User: What is the target, and where is the site?

Advisor: It is acylphosphatase, a small enzyme that hydrolyses acyl phosphates. The site spans a helix and the neighbouring beta strands.

User: The binder is a nanobody, and both chains are numbered sequentially, without antibody numbering.

Target: MQLYVLITGRVQGVGFRNFTQLNAKQLGINGYAKNLPNGKVEVVAEGDKSQLDALIALLKEGPRYARVDALEIDERPFTGDYETFGVRY

Starting nanobody: EVQLQASGGGLVQAGGSLRLSCAASGRTLSDYATAWFRQAPGKEREFVTAITGNTPVISYTDSVKGRFTISRDNAKNTVYLEMNSLKPEDTAVYYCATNTGNGYLGGKSPEDYDYWGQGTQVTVSS

In silico complex, binder last:
């Protein structure tokens, strides 16, 4: 399964994308994390449901200086388009 | 005992707006998934939107994205559905439901929800 996640809060400039990448790699999740011009962080994550549930729990917490106010998710079909988890700019 | 009271339905013209409420007792909604489903005459109940957890995780079905907004007032233990730009296709009985599951990905099937409100009718005229 693939998730598209929009993260709202104080989530840019606080190491959020690197935090996401490290945790996703440990969970075996492929995809990317990207800062959006509107101040949100976009995460695309492919994995099984238990892996993705674990990633969502970590994203709700965020790194030390982040404040996560809400996550909006969209479930999408698995694509196989990702071989690792990257940080995008 | 968990009880859900859905209200705020009515008759509106296309392009109009309504706000539905789902007030709960016997359960703190911020600890669980709360979803809106709708059922048009002769059709199955279909998922509309869900809000899950204290840091809310929110999802919408494609046909309502950008028009409907789910929210929760924790002090009132109430979930809301703001419906804007209503279309005749939105005509249905709207149900709120909650589950006991601990997953952050809210279920999209009626079978994923244990407790249901009685529903509130929304009718959108052309």
């Amino acid at each position: 399964m693939q998730l598209y996640v929009l993260i709202t809060g104080r989530v840019q400039g606080v190491g959020f994308r690197n935090f996401t990448q490290l945790n996703a790699k440990q969970l075996g999740i492929n995809g990317y994390a990207k800062n959006l011009p509107n101040g949100k962080v976009e995460v695309v994550a492919e994995g099984d449901k238990s892996q993705l549930d674990a990633l969502i729990a970590l994203l709700k917490e965020g790194p030390r200086y982040a404040r996560v106010d809400a996550l909006e998710i969209d479930e999408r079909p698995f694509t196989g388009d990702y071989e690792t988890f990257g940080v995008r700019y | 005992e968990v009880q859900l009271q859905a209200s705020g339905g009515g008759l509106v013209q296309a392009g109009g707006s309504l706000r539905l409420s789902c007030a709960a007792s016997g359960r703190t909604l911020s600890d669980y998934a709360t979803a809106w489903f709708r059922q048009a005459p002769g059709k199955e109940r279909e998922f509309v939107t869900a809000i899950t957890g204290n840091t809310p995780v929110i999802s919408y079905t494609d046909s309502v994205k950008g028009r409907f907004t789910i929210s929760r007032d924790n002090a009132k233990n109430t979930v809301y559905l703001e419906m804007n730009s209503l279309k005749p296709e939105d005509t249905a009985v709207y149900y709120c439901a909650t589950n006991t599951g601990n997953g952050y990905l809210g279920g999209k099937s009626p079978e994923d929800y244990d407790y249901w409100g009685q529903g509130t009718q929304v009718t959108v005229s052309s």

How do they meet?

Advisor: The nanobody's CDR2 pairs with the target strand running from V68 to E75, while CDR3 lies against the helix face from K49 to K60. All structures and binding effects here are computed, not measured. Each round alters the parent, the best nanobody so far, which is replaced only by a better one.

User: What does P56I+Y104F do?

Advisor: In CDR2, P56 hydrogen-bonds backbone to backbone with target L71. In CDR3, Y104 rests on target I56, A57 and K60. The predicted effect is strongly negative, and no reliable pose emerges. Losing proline's rigidity or tyrosine's hydroxyl could be responsible.

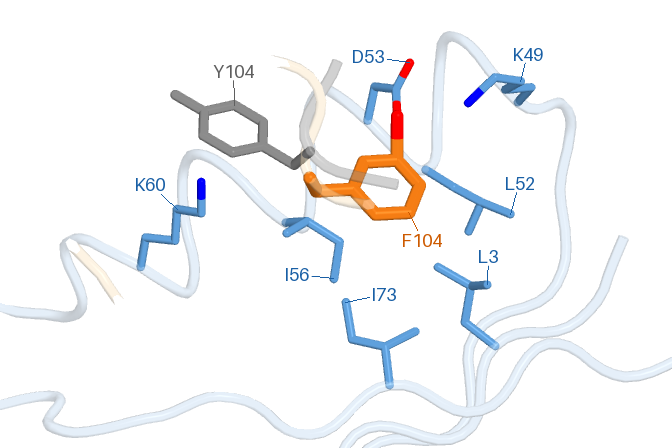
Y104F near target D53, I56 and K60, with the old side chain gray, the new one orange and target residues blue. The close-ups each come from a single predicted structure, whose polar contacts are dashed; the discussion ignores those that don't recur across predictions.

User: And T55P+N102S?

Advisor: T55 in CDR2 lies against target K60 and V68, while N102 in CDR3 has no lasting contact. The modelled interface improves, making this the parent. P55 keeps the same neighbours and S102 gains none. Proline may stiffen the loop for strand pairing, though either substitution could contribute.

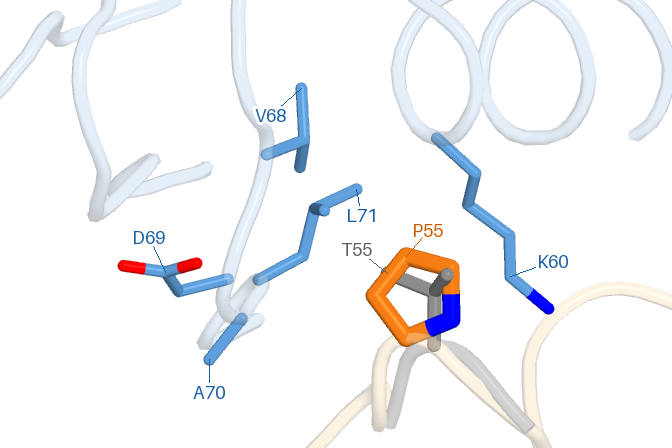
T55P beside target K60, V68 and L71.

User: How about V57I+K108R?

Advisor: V57 in CDR2 sits among target K60, L71 and I73, and K108 in CDR3 grazes target E75. Predicted affinity falls. I57 loses L71 and R108 has no stable partner, although binder L105 gains packing with target I73 and E75. Isoleucine may be too bulky between helix and strand.

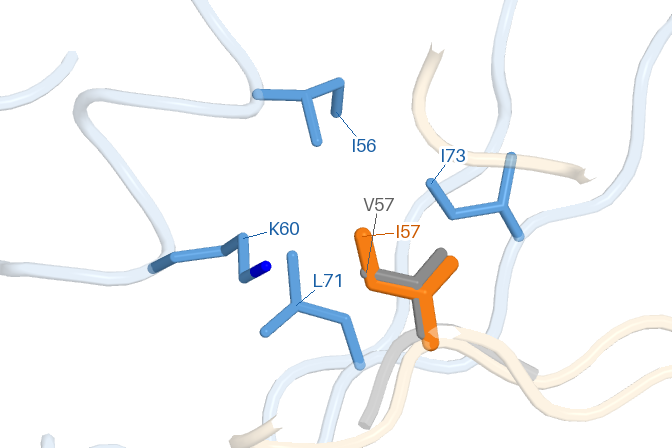
V57I among target I56, K60, L71 and I73.

User: What comes of G107V+E111S?

Advisor: Neither CDR3 residue touches the target consistently. The pair is predicted to be helpful and joins T55P+N102S in the parent. The new residues make no steady contact either, but binder L105 gains target E75. The benefit may be indirect, through loop shape or less negative charge near an acidic site.

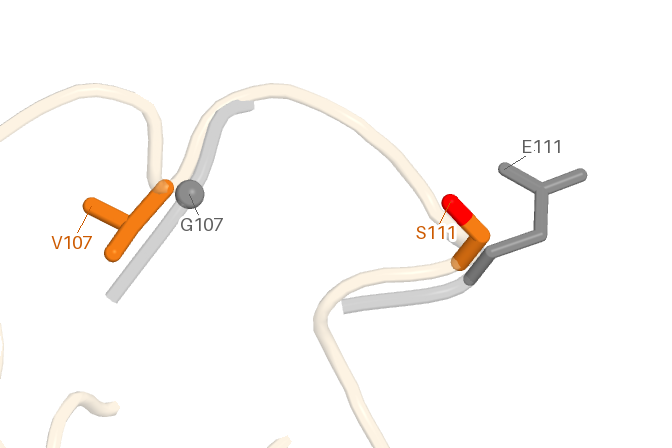
G107V and E111S, with no target residue close enough to be drawn.

User: What about I58T+L105V?

Advisor: The backbone of I58 in CDR2 pairs with target L71 and I73. L105 in CDR3 now nestles among target L3, K49, L52, D53, I56 and E75. The modelled interface deteriorates sharply, with no dependable pose. Valine may be too short for that pocket, and threonine makes the pairing strand less hydrophobic.

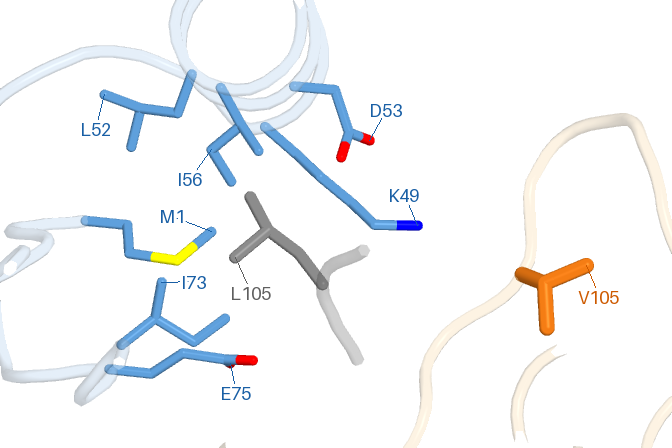
L105V overlaid on the parent's pose, near target K49, L52, I56 and E75.

User: And P56F+L105H?

Advisor: Besides its backbone bond to target L71, the parent's P56 touches target A70, while L105 occupies its pocket. Predicted affinity falls steeply, and the complex cannot be placed with confidence. Phenylalanine lacks proline's backbone constraint, and polar histidine may fit poorly against target L3 and L52.

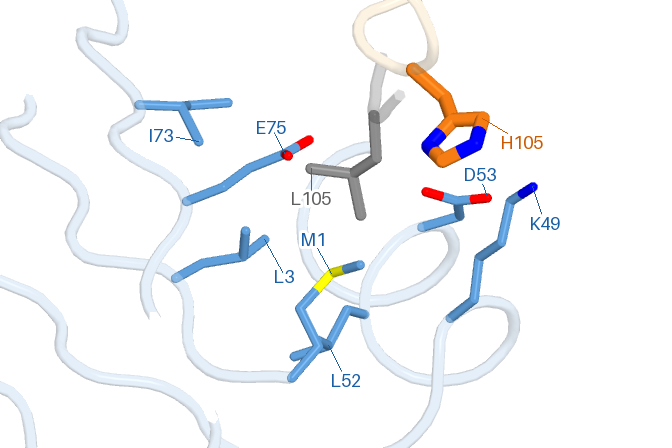
L105H near target L3, L52, D53 and E75.

User: What happens with G53E+Y104H?

Advisor: G53 in CDR2 only brushes target K60. Y104 packs against target I56 and K60, hydrogen-bonds to K60 and makes a backbone hydrogen bond with target D53. The predicted effect is negative. E53 gains a salt bridge and a backbone hydrogen bond with K60, and H104 bonds to D53 and K60 while staying on the helix. However, binder G106 loses its backbone bond to target E75. Exposed polar contacts may not repay their desolvation and a disturbed CDR3.

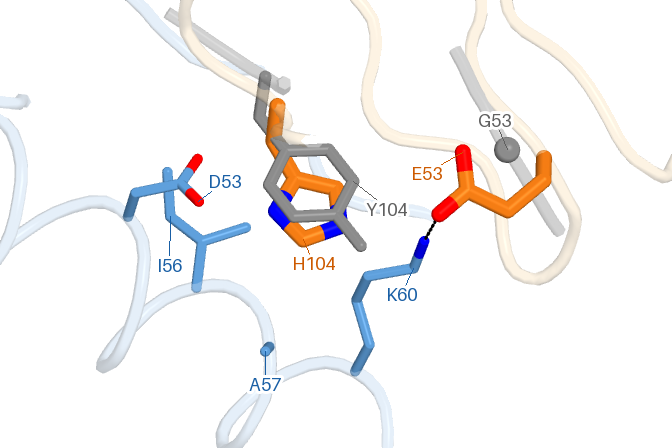
Y104H and G53E beside target D53, I56, A57 and K60.

User: How does P56V+L105I fare?

Advisor: P56 adjoins target A70 and L71, and L105 sits between target L3 and the helix. This is predicted to be very harmful, leaving no trustworthy pose. Isoleucine matches leucine's size but branches nearer the backbone, so shape may matter, although the lost proline could explain the result alone.

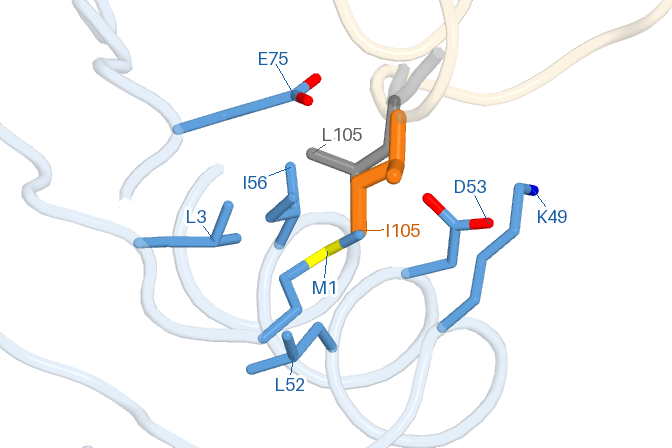
L105I among target L3, L52, I56 and E75.

User: What of I58V+Y104F?

Advisor: I58 pairs with target L71 and I73, while Y104 contacts target D53, I56 and K60. The pair is predicted to be harmless, without a gain, so the parent stays. V58 keeps the pairing and touches target E72. F104 keeps the D53 bond and helix packing, adding target A57, but loses the K60 hydrogen bond. The hydroxyl therefore seems dispensable, casting suspicion on P56I in the first round, albeit in a different parent.

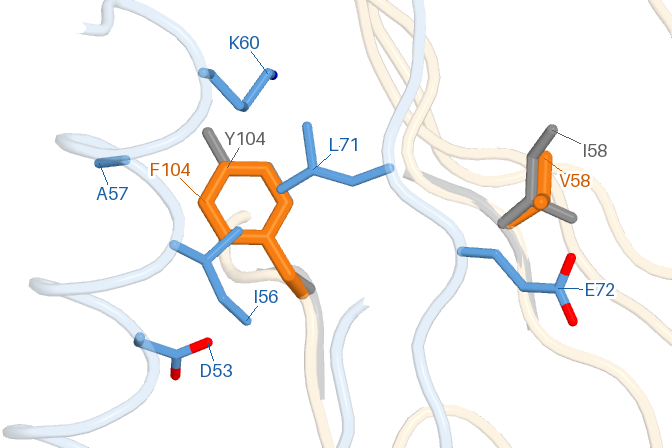
Y104F and I58V with target I56, K60, L71 and E72.

User: And P56D+V57P?

Advisor: P56 bonds to target L71, and V57 packs against target K60, L71 and I73. The modelled interface deteriorates badly, with no credible pose. Aspartate brings negative charge near target D69, and proline at 57 may distort the pairing strand.

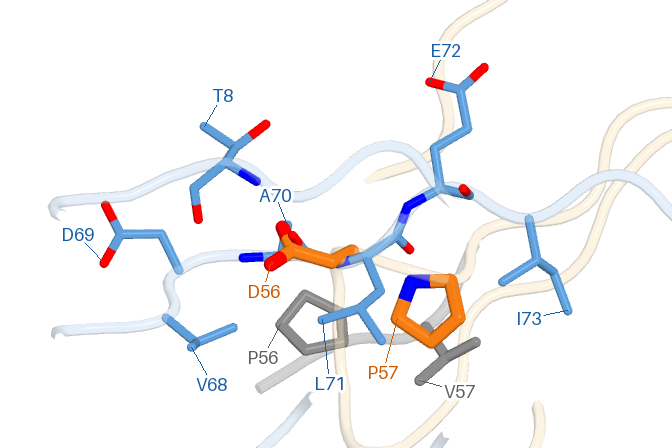
V57P and P56D overlaid on the parent's pose, along target V68 to I73.

User: What does P56L+I58M give?

Advisor: Both original residues pair with the target strand, and P56 also touches target A70. The predicted effect is heavily negative. The backbone bonds survive and binder P55 gains target D69, but L56 loses A70 and binder V57 loses target L71. Flexible side chains may seat the strand less well even with pairing intact.

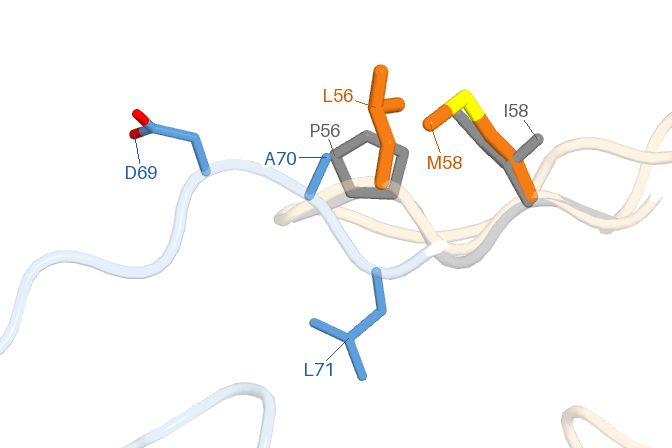
I58M and P56L beside target D69, A70 and L71.

User: How about N54D+Y104W?

Advisor: N54 in CDR2 skims target K60, and Y104 lies on target I56 and K60, bonding to K60 and D53. Predicted affinity falls. D54 still only skims K60. W104 loses those hydrogen bonds and packs against target L3, I56 and I73, while binder L105 loses target L3, L52 and I56. The larger ring appears to crowd leucine out of its pocket.

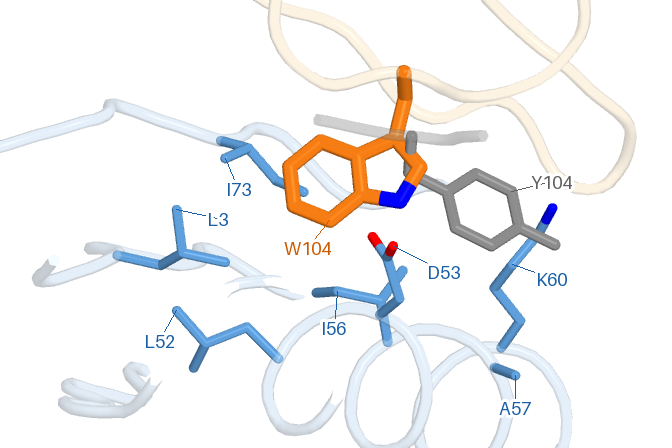
Y104W among target L3, I56, K60 and I73.

User: And I58E+Y104W?

Advisor: I58 pairs with target L71 and I73, and Y104 covers target I56 and K60. The combination is predicted to be severely harmful, with no reliable pose. Tryptophan does less damage alongside N54D, so glutamate is a likely contributor, perhaps through repulsion from target E72.

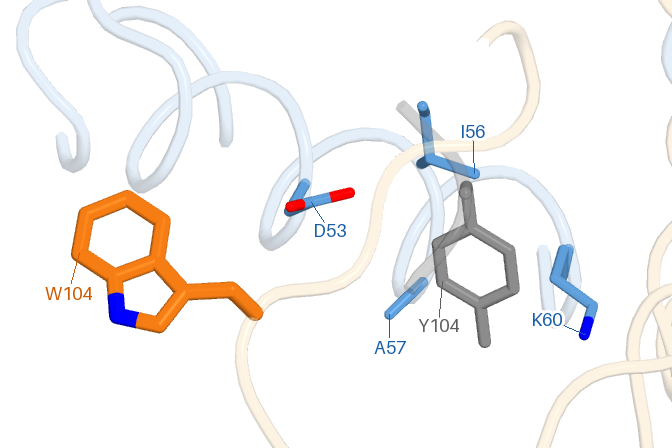
Y104W overlaid on the parent's pose, by target D53, I56, A57 and K60.

User: What follows from I58F+K108I?

Advisor: I58 bonds to the target strand, while K108 has only a glancing contact with target E75. The modelled interface deteriorates. F58 keeps the pairing and adds packing against target A70 and E72, whereas I108 has no steady partner. Binder P55 gains target D69, and binder L105 a backbone bond to target K49. These gains don't explain the decline, but losing a positive charge near E75 might contribute.

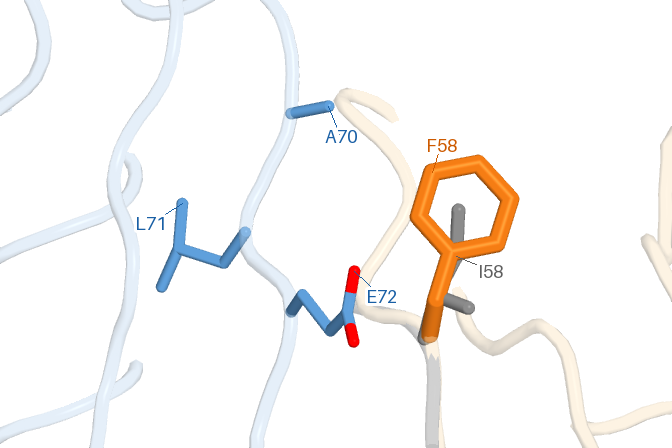
I58F beside target A70, L71 and E72.

User: What about N54F+Y104R?

Advisor: N54 lies at the fringe of target K60, and Y104 rests on target I56 and K60. Predicted affinity drops a long way, and no convincing pose forms. Arginine trades an aromatic ring for a positive charge beside K60, while phenylalanine may disrupt the CDR2 turn.

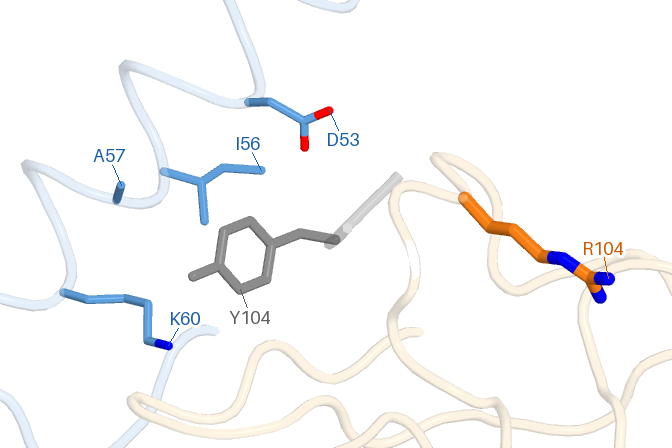
Y104R overlaid on the parent's pose, near target D53, I56 and K60.

User: And N54Q+I58V?

Advisor: N54 hardly reaches target K60, and I58 pairs with target L71 and I73. The predicted effect is strongly negative. Q54 remains marginal, and V58 keeps the pairing and touches target E72, so contacts offer no explanation. Since I58V is tolerated alongside Y104F, N54Q is the likelier cause, perhaps because asparagine supports the turn.

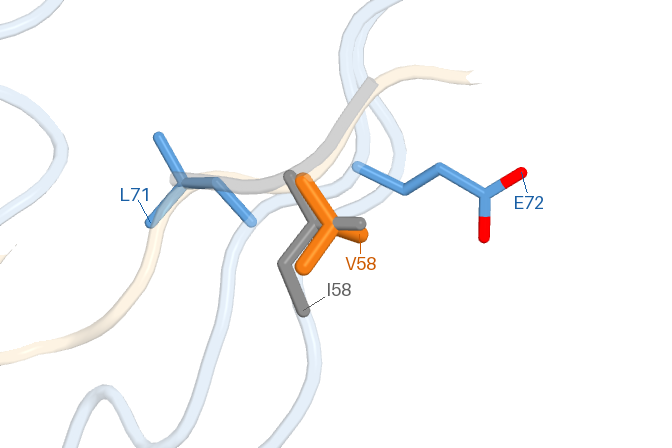
I58V next to target L71 and E72.

User: Which design comes out best overall?

Advisor: The one carrying T55P+N102S+G107V+E111S. Its modelled interface is confident and much improved over the start.

Final nanobody: EVQLQASGGGLVQAGGSLRLSCAASGRTLSDYATAWFRQAPGKEREFVTAITGNPPVISYTDSVKGRFTISRDNAKNTVYLEMNSLKPEDTAVYYCATNTGSGYLGVKSPSDYDYWGQGTQVTVSS

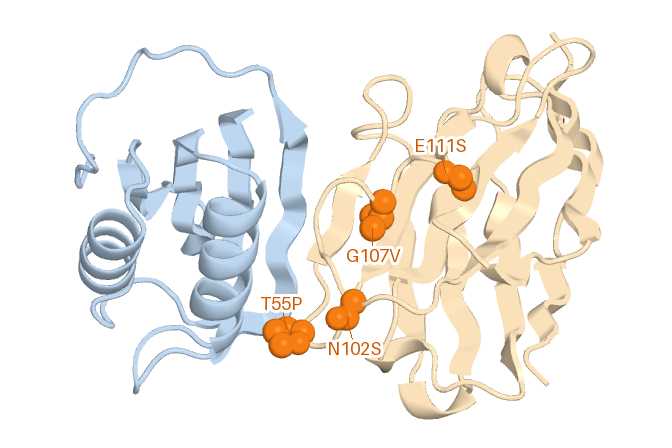
The whole final complex, with the target pale blue, the nanobody pale orange and side chains that differ from the start as orange spheres.

User: What does this target want from a binder?

Advisor: The predictions favor a firm CDR2 strand paired with target L71 and I73. On the binder, that means proline at 55 and 56, compact valine at 57, and isoleucine or perhaps valine at 58. In the framework, Y60 packs against target E72 and K65 forms a salt bridge with target D74.

In CDR3 they favor tyrosine or phenylalanine at 104, over target I56 and K60, and leucine at 105, in the pocket lined by target L3, L52 and I56. Binder G106 adds a backbone bond to target E75.

Every variant replacing binder N54, P56, L105 or K108 fares worse in the predictions, as do those with acids at 56 or 58, or tryptophan, histidine or arginine at 104. Substitutions come in pairs, so individual blame is uncertain. Overall, the predictions favor preserving these contacts and adjusting the loops around them, with little reward for extra bulk or new polar bonds.